# Nanobody substitutions against a Bacillota nucleotidyltransferase domain

The surface covered by this nanobody is formed by two helices and neighboring loops of a polymerase beta nucleotidyltransferase domain-containing protein from Bacillota. It mixes hydrophobic patches with polar and charged side chains. Every structure and outcome here reflects a computer model's reading of the interface, and none comes from an experiment.

Target sequence: MCNVDNREQLLLMVKKIVTHAFAGQPVRIYLFGSWARGEERPSSDIDIAIDHNGCVARSVFANAREMLDEAPVPYRVDLVDLTTATPELVAKVRDEGILWQD

Starting nanobody: QVQLQESGGGLVQAGGSLRLSCAASGRSVFIYDEGWFRQAPGKEREFVAAINELDDSTKYVDSVKGRFTISRDNSKNTVYLEMNSLKPEDTAVYYCGAIVSFGAEPDSESAYKYWGQGTQVTVSS

Co-folded model of the target and the binder:
């Protein structure tokens, strides 16, 4: 099995998968954390935040995580639901998040 | 898991043009490539064109290069095949298909897991 090795192609693949998984849902999608800051290490998770008004079902998140698990991405992708996140985490996403989908 | 529906086929005179559409729905899996194949009566299904989801690269069979253009509209989950300068030998049922495995060869029929029902294109002389 081949994994995607190029940073830009890797992030594009993750972006396309997440955008697909939430298609038709009223969400904003952000990249945040070390990958957003350009400070990622080999062990760093790719942190993705989903901002929505509570209308997105748990099954949509479960399906998104399953798609990401099956992708040829050699990093863990951490999919964060901002509706249940701490205020500190919400502030972090607001401060450093890179908008992938509005 | 994936449903593909072709449209846009019909009867056209030689030299004419058609645009085929392939709309994808029920997408619980990620599609890495989408392609068009065609099958004339009594012949095997043959590759026509494909487009890659990640980098938008395209591939065409030699007999359609310069005449056919494949493209994608992500907002509509739809792939198009614009067919210009049509010839009687382009007459066939056109099928769209989807590859859901990374790194598969887009001109290989066996790489495609999902297929549409087909749309008839008839080019009269």
């Amino acid at each position: 099995m081949c994994n995607v090795d190029n940073r830009e192609q890797l992030l594009l693949m993750v972006k396309k998968i997440v955008t697909h998984a939430f298609a038709g849902q009223p969400v904003r999608i952000y990249l945040f954390g070390s990958w957003a800051r350009g400070e990622e290490r080999p062990s760093s998770d790719i942190d993705i935040a989903i901002d929505h008004n509570g209308c997105v079902a748990r099954s949509v998140f479960a399906n998104a995580r399953e798609m990401l698990d099956e992708a040829p991405v050699p990093y863990r992708v951490d999919l964060v639901d901002l509706t249940t996140a701490t205020p500190e985490l919400v502030a972090k996403v607001r401060d450093e998040g890179i908008l992938w989908q509005d | 898991q994936v449903q593909l529906q072709e449209s846009g086929g019909g009867l056209v005179q030689a030299g004419g043009s058609l645009r085929l559409s392939c709309a994808a729905s029920g997408r619980s899996v990620f599609i890495y490539d989408e392609g068009w194949f065609r099958q004339a009566p009594g012949k095997e299904r043959e590759f026509v064109a494909a487009i890659n989801e990640l980098d938008d690269s395209t591939k065409y069979v030699d007999s359609v290069k310069g005449r056919f253009t494949i493209s994608r509209d992500n907002s509509k989950n739809t792939v198009y095949l614009e067919m210009n300068s049509l010839k009687p030998e382009d007459t066939a049922v056109y099928y769209c298909g989807a590859i859901v495995s990374f790194g598969a060869e887009p001109d290989s029929e066996s790489a495609y897991k999902y297929w549409g029902q087909g749309t008839q294109v008839t080019v009269s002389s």

Numbering runs sequentially along each chain, without an antibody scheme. Target residues are labeled as such, and all others belong to the binder. Each candidate is built on the running best and compared with it, and its substitutions are kept only if it takes that place.

## 1. Y32F

Y32 in CDR1 grazes target A71 and P72. Changing it to phenylalanine is predicted to impair binding. The model no longer places the binder reliably. Only a hydroxyl is removed, so that group may matter, although the light contacts do not show why.

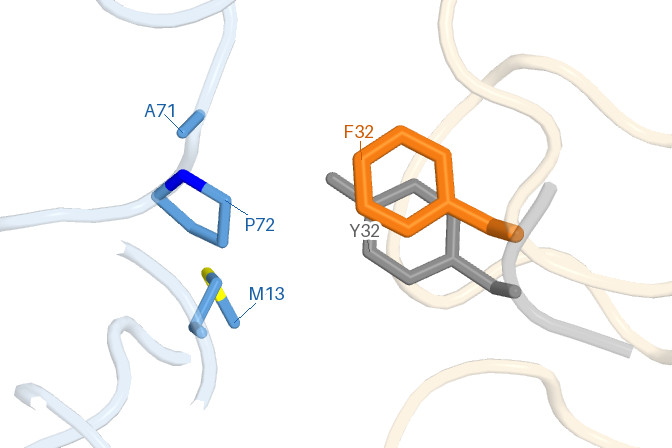
Y32F beside target M13, A71 and P72, with the old side chain in gray, the new one in orange and target residues in blue. These views use one predicted model apiece and draw its polar contacts as dashes; only those that persist from model to model count as bonds in the text.

## 2. S28N and L54F

S28 in CDR1 brushes target N63 and M67, while L54 in CDR2 rests on target M13. The pair is predicted to be tolerated, with no clear gain. N28 lies against target N63, F54 spans target M13 and K16, and Y32 also reaches target M13. More contact alone is apparently not enough, and the starting design stays.

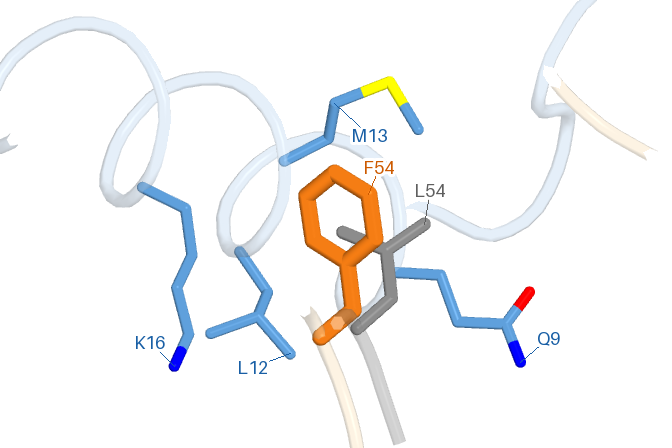
L54F with target Q9, L12, M13 and K16.

## 3. S28T and F102L

S28 lightly meets target N63 and M67, and F102 in CDR3 sits against target M13 and P72. Computed binding goes down sharply, and the binder's placement becomes uncertain. Leucine may cover the hydrophobic patch less well than a ring, or branched threonine may fit poorly, but the two effects cannot be separated.

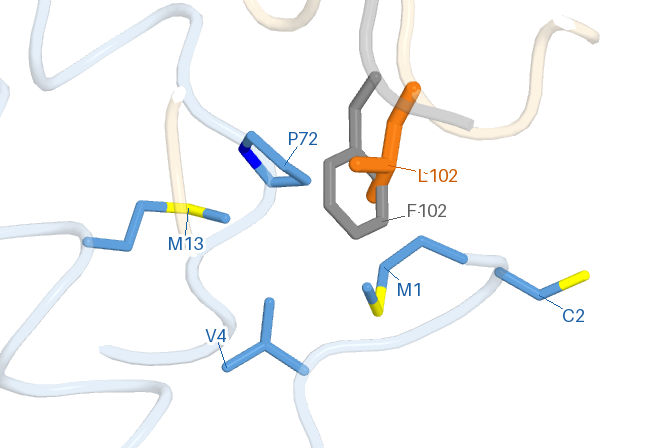
F102L with target M1, C2, V4, M13 and P72.

## 4. Y32A

Alanine replaces Y32, which skims target A71 and P72. This is expected to reduce affinity greatly. No dependable binding geometry emerges. The ring may support the binder's loops in a way that its slight target contact does not reveal.

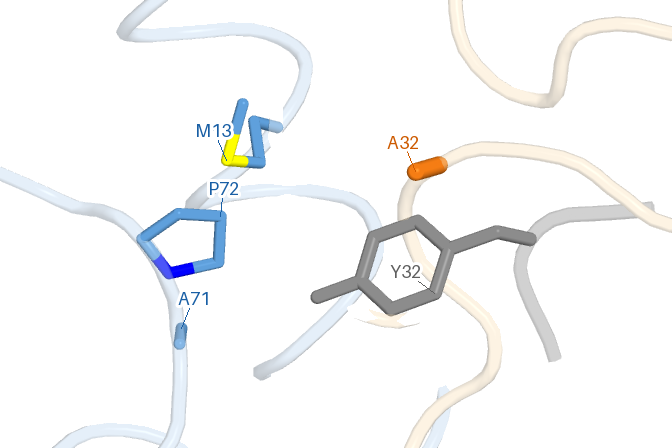
Y32A near target M13, A71 and P72.

## 5. R27K

R27 in CDR1 leans on target H20 and hydrogen bonds to it through the backbone. With lysine, computed binding is essentially unchanged. K27 keeps no consistent contact with the target, suggesting that these interactions are dispensable in this pose. The substitution is not kept.

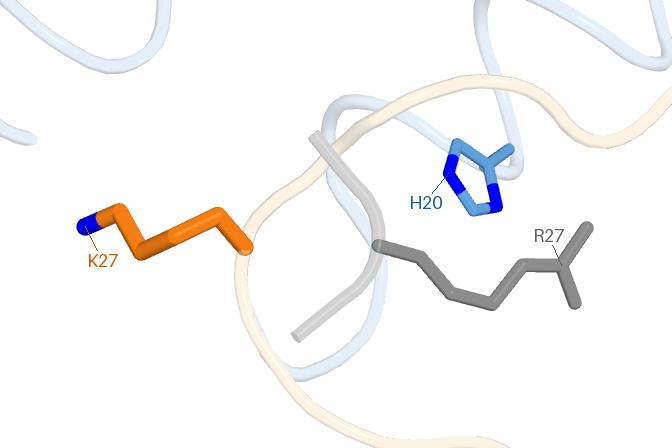
R27K next to target H20.

## 6. E53Y and F102Y

E53 in CDR2 makes a backbone hydrogen bond to target K16, and F102 contacts target M13 and P72. The double tyrosine candidate is level with the running best by the score. Y53 only grazes target K16 and H20, while Y102 adds target V4 to its contacts. A loss may offset a gain, and neither substitution is kept.

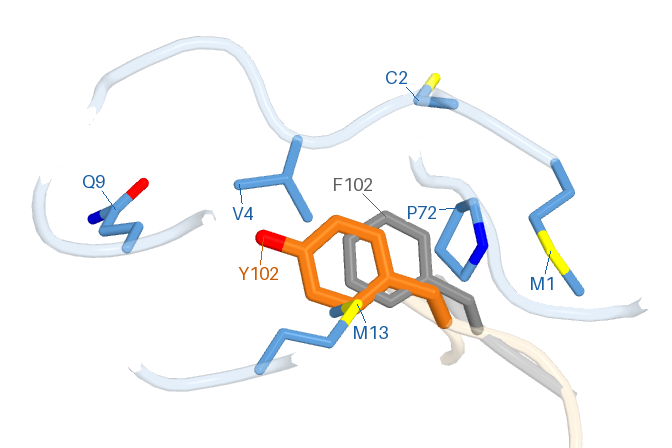
F102Y among target M1, C2, V4, Q9, M13 and P72.

## 7. I31P and F102Y

I31 in CDR1 has no lasting contact with the target, and F102 rests on target M13 and P72. Together the substitutions are predicted to improve binding, and this candidate becomes the running best.

P31 lies against target H20, and Y102 reaches target V4 as well as M13 and P72. The binder shifts, giving S28 a hydrogen bond to target N63 and costing E53 its bond to target K16. Proline restricts the backbone and may hold CDR1 in a suitable shape, though this pair alone cannot assign the credit.

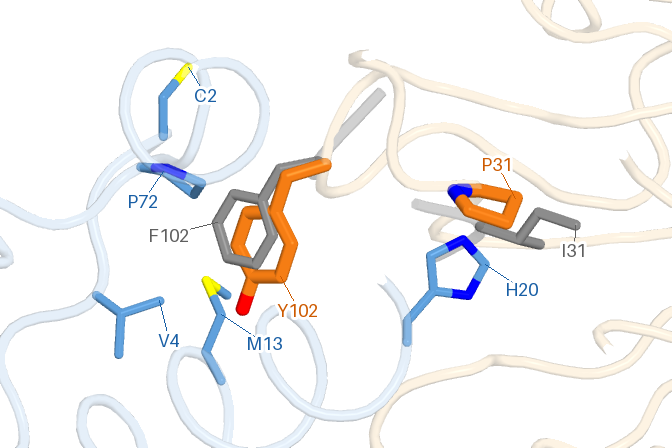
I31P and F102Y with target C2, V4, M13, H20 and P72.

## 8. R27K

In the current pose, R27 just brushes target N63. Lysine is now predicted to be highly damaging, and the model cannot settle on a placement. The faint contact does not explain this. The contrast with candidate 5 shows that tolerance in one background need not carry over to another.

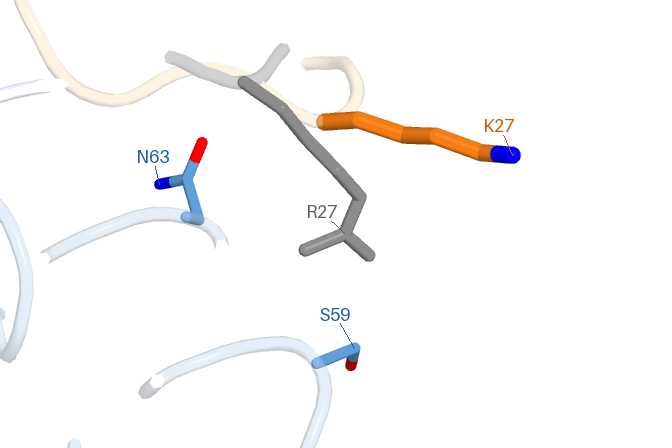
R27K laid onto the earlier design's pose, near target S59 and N63.

## 9. P31I

P31, which sits against target H20, returns to isoleucine while Y102 stays. Computed binding goes down. I31 makes no consistent target contact, and the binder shifts again, restoring the E53 bond to target K16 and losing the S28 bond to target N63. This isolates a benefit of proline, probably through both its own contact and the pose it favors.

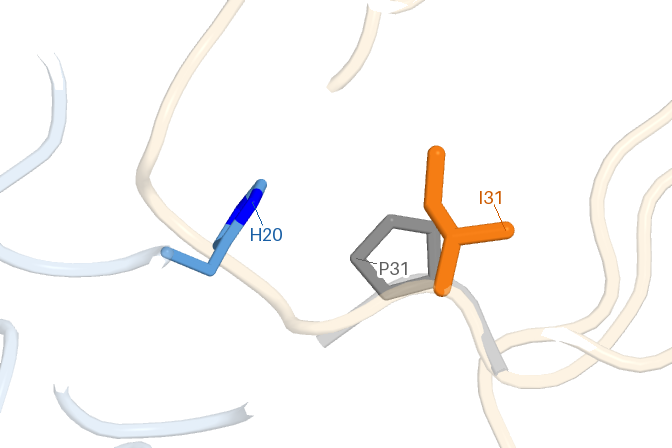
P31I beside target H20.

## 10. Y32D

Y32 now rests on target M13. The aspartate candidate is far inferior by the score and has no trustworthy pose. A short, charged side chain is probably a poor partner for methionine. Phenylalanine, alanine and aspartate all fall short here, suggesting that both the ring and its hydroxyl count.

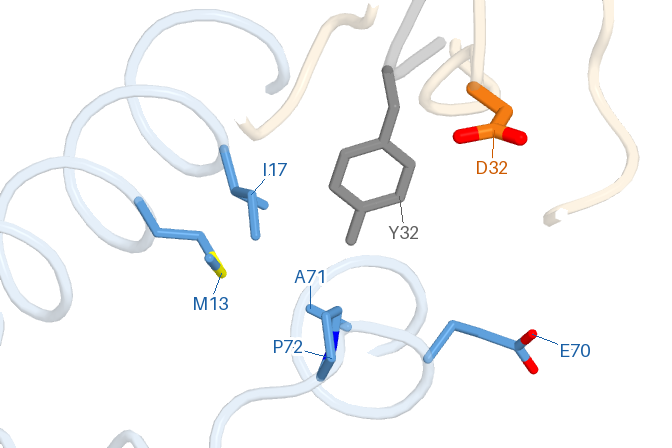
Y32D with target M13, I17, E70, A71 and P72.

## 11. S28N

S28 now hydrogen bonds to target N63 and E66, lies against the latter, and also bonds to target N63 through its backbone. Asparagine is expected to reduce affinity severely. The binder's position becomes unreliable. N28 is tolerated alongside F54 in candidate 2, so the shifted pose may leave less room for it.

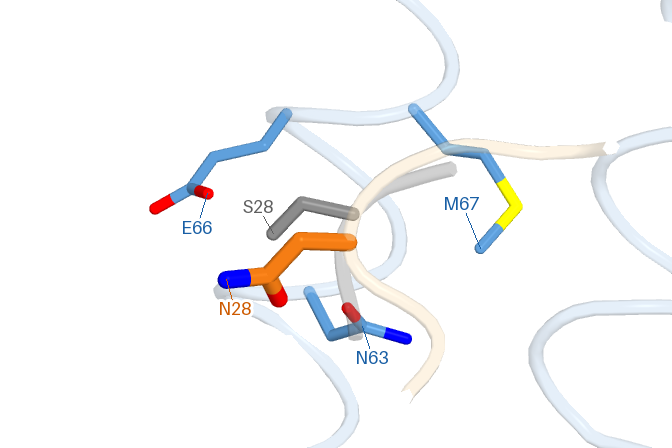
S28N laid onto the earlier design's pose, by target N63, E66 and M67.

## 12. P31I and E53W

P31 contacts target H20, and E53 only skims target K16 and H20. This pair is predicted to impair binding heavily, leaving no well-defined complex. P31I alone causes a smaller loss, so the bulky tryptophan probably adds a penalty, at least without the proline.

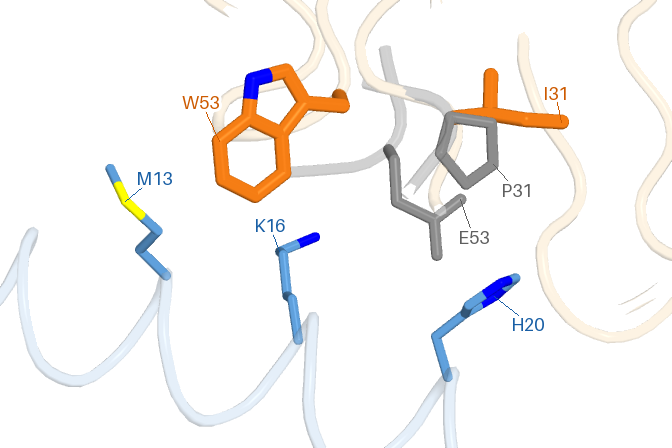
P31I and E53W with target M13, K16 and H20.

## 13. S28G

Glycine removes the S28 side chain, which hydrogen bonds at target N63 and E66. The substitution is predicted to be advantageous and joins the running best.

G28 keeps the backbone hydrogen bond to target N63, and framework N77 gains one to the backbone of target H20. The serine's side-chain bonds therefore seem expendable. Glycine's small size and backbone freedom may let the loop seat better, which also fits the result with the larger asparagine in this pose.

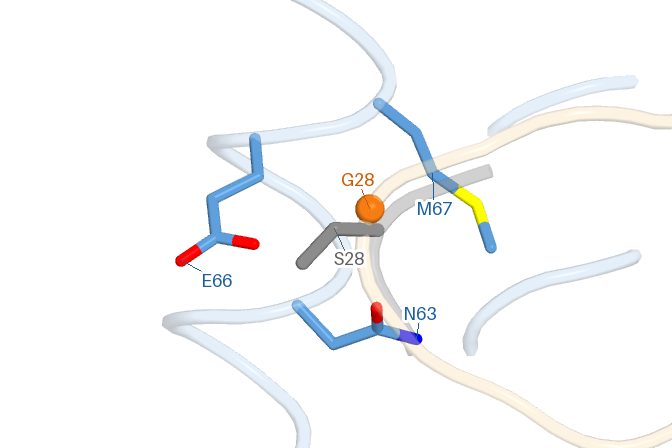
S28G beside target N63, E66 and M67.

## 14. G26T

G26 in CDR1 makes only glancing contact with target N63. Threonine is predicted to leave binding about the same. T26 hydrogen bonds to target H20 and, through its backbone, to target N63. These bonds may only repay the cost of displacing water or constraining the loop, and G26 stays.

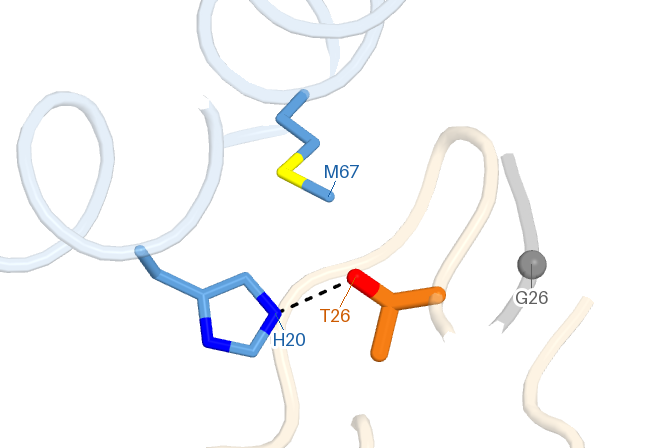
G26T with target H20 and M67.

## 15. Y102F

Y102, which covers target V4, M13 and P72, returns to phenylalanine. Computed binding drops steeply. F102 keeps target M13 and P72 but loses target V4, and N77 loses its hydrogen bond and packing at target H20. A new salt bridge from D56 to target K16 does not compensate. The hydroxyl thus matters in this background, perhaps by extending the ring's reach and steadying the pose.

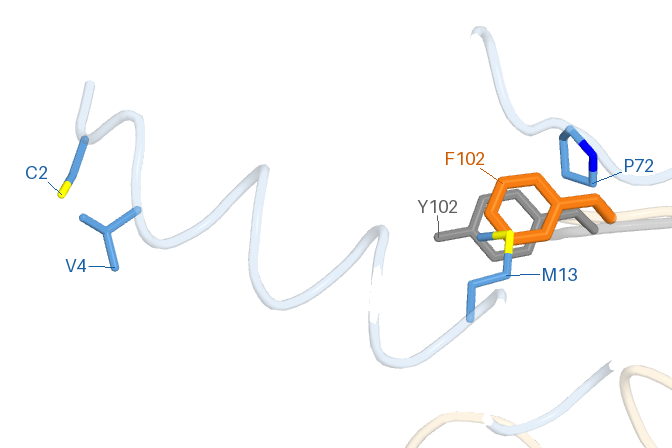
Y102F with target C2, V4, M13 and P72.

## 16. F30L

F30 in CDR1 nestles against target K16, I17 and H20. Leucine is predicted to be very damaging, and the model finds no convincing arrangement. A broad, flat ring probably fills this stretch of helix surface better than a smaller, branched side chain.

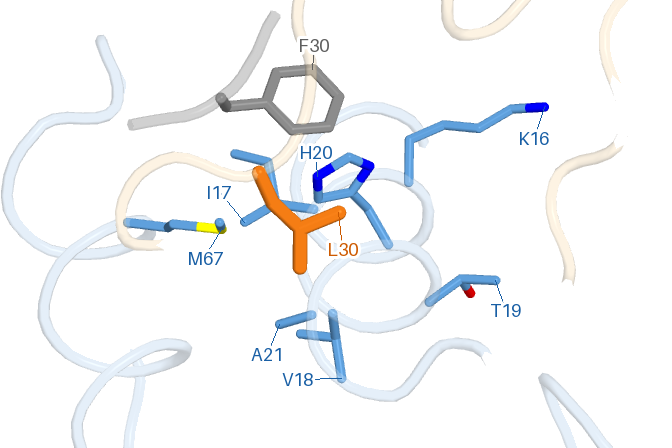
F30L laid onto the earlier design's pose, among target K16, I17, V18, T19, H20, A21 and M67.

## 17. L54I

L54 rests on target M13 and K16. Isoleucine is expected to enhance affinity, and the candidate becomes the running best. I54 keeps both contacts and adds target L12, while D56 forms a salt bridge with target K16. Branching nearer the backbone may suit this hydrophobic ridge. Candidate 15 also has the salt bridge, so that interaction alone does not ensure a gain.

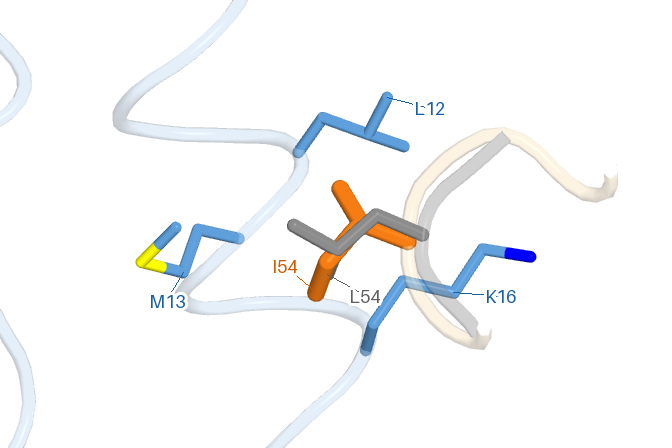
L54I against target L12, M13 and K16.

## The resulting design

Candidate 17 is the best overall, carrying S28G, I31P, L54I and F102Y. Its predicted binding is far better than that of the starting design, and its interface is modelled with confidence.

Final nanobody: QVQLQESGGGLVQAGGSLRLSCAASGRGVFPYDEGWFRQAPGKEREFVAAINEIDDSTKYVDSVKGRFTISRDNSKNTVYLEMNSLKPEDTAVYYCGAIVSYGAEPDSESAYKYWGQGTQVTVSS

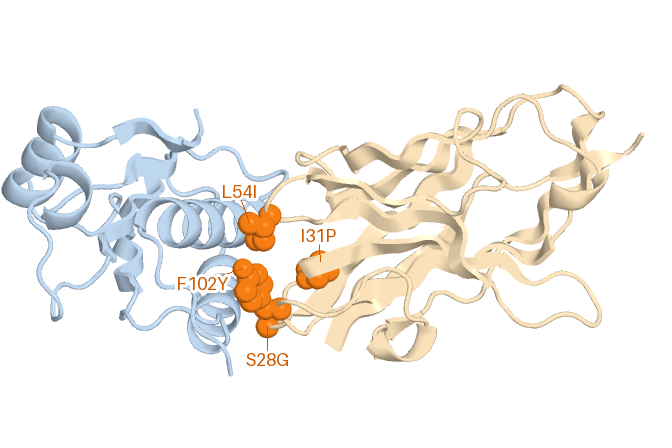
The whole final complex, with the target in pale blue, the binder in pale orange and side chains that differ from the start as orange spheres.

## What the predictions favor

The modelled interface centers on the target helix running from L12 to H20. The predictions favor aromatic F30 against target K16, I17 and H20, proline at 31 against target H20, and isoleucine at 54 over target L12, M13 and K16. Around target M13 and P72, they favor tyrosine at both 32 and 102, with phenylalanine falling short at each.

Polar contacts border this core. D56 pairs with target K16, N77 hydrogen bonds to target H20, and the backbone of S75 bonds to that of target G24, although none of these binder positions is tested directly. At target N63, the predictions favor a backbone hydrogen bond from glycine at 28, with arginine retained at 27.

In the shifted pose, the predictions argue against lysine at 27, asparagine at 28, leucine at 30, aspartate at 32 and giving up P31, especially together with tryptophan at 53. Extra contacts do not by themselves raise computed binding, and a substitution tolerated in one pose needs checking again once the binder moves.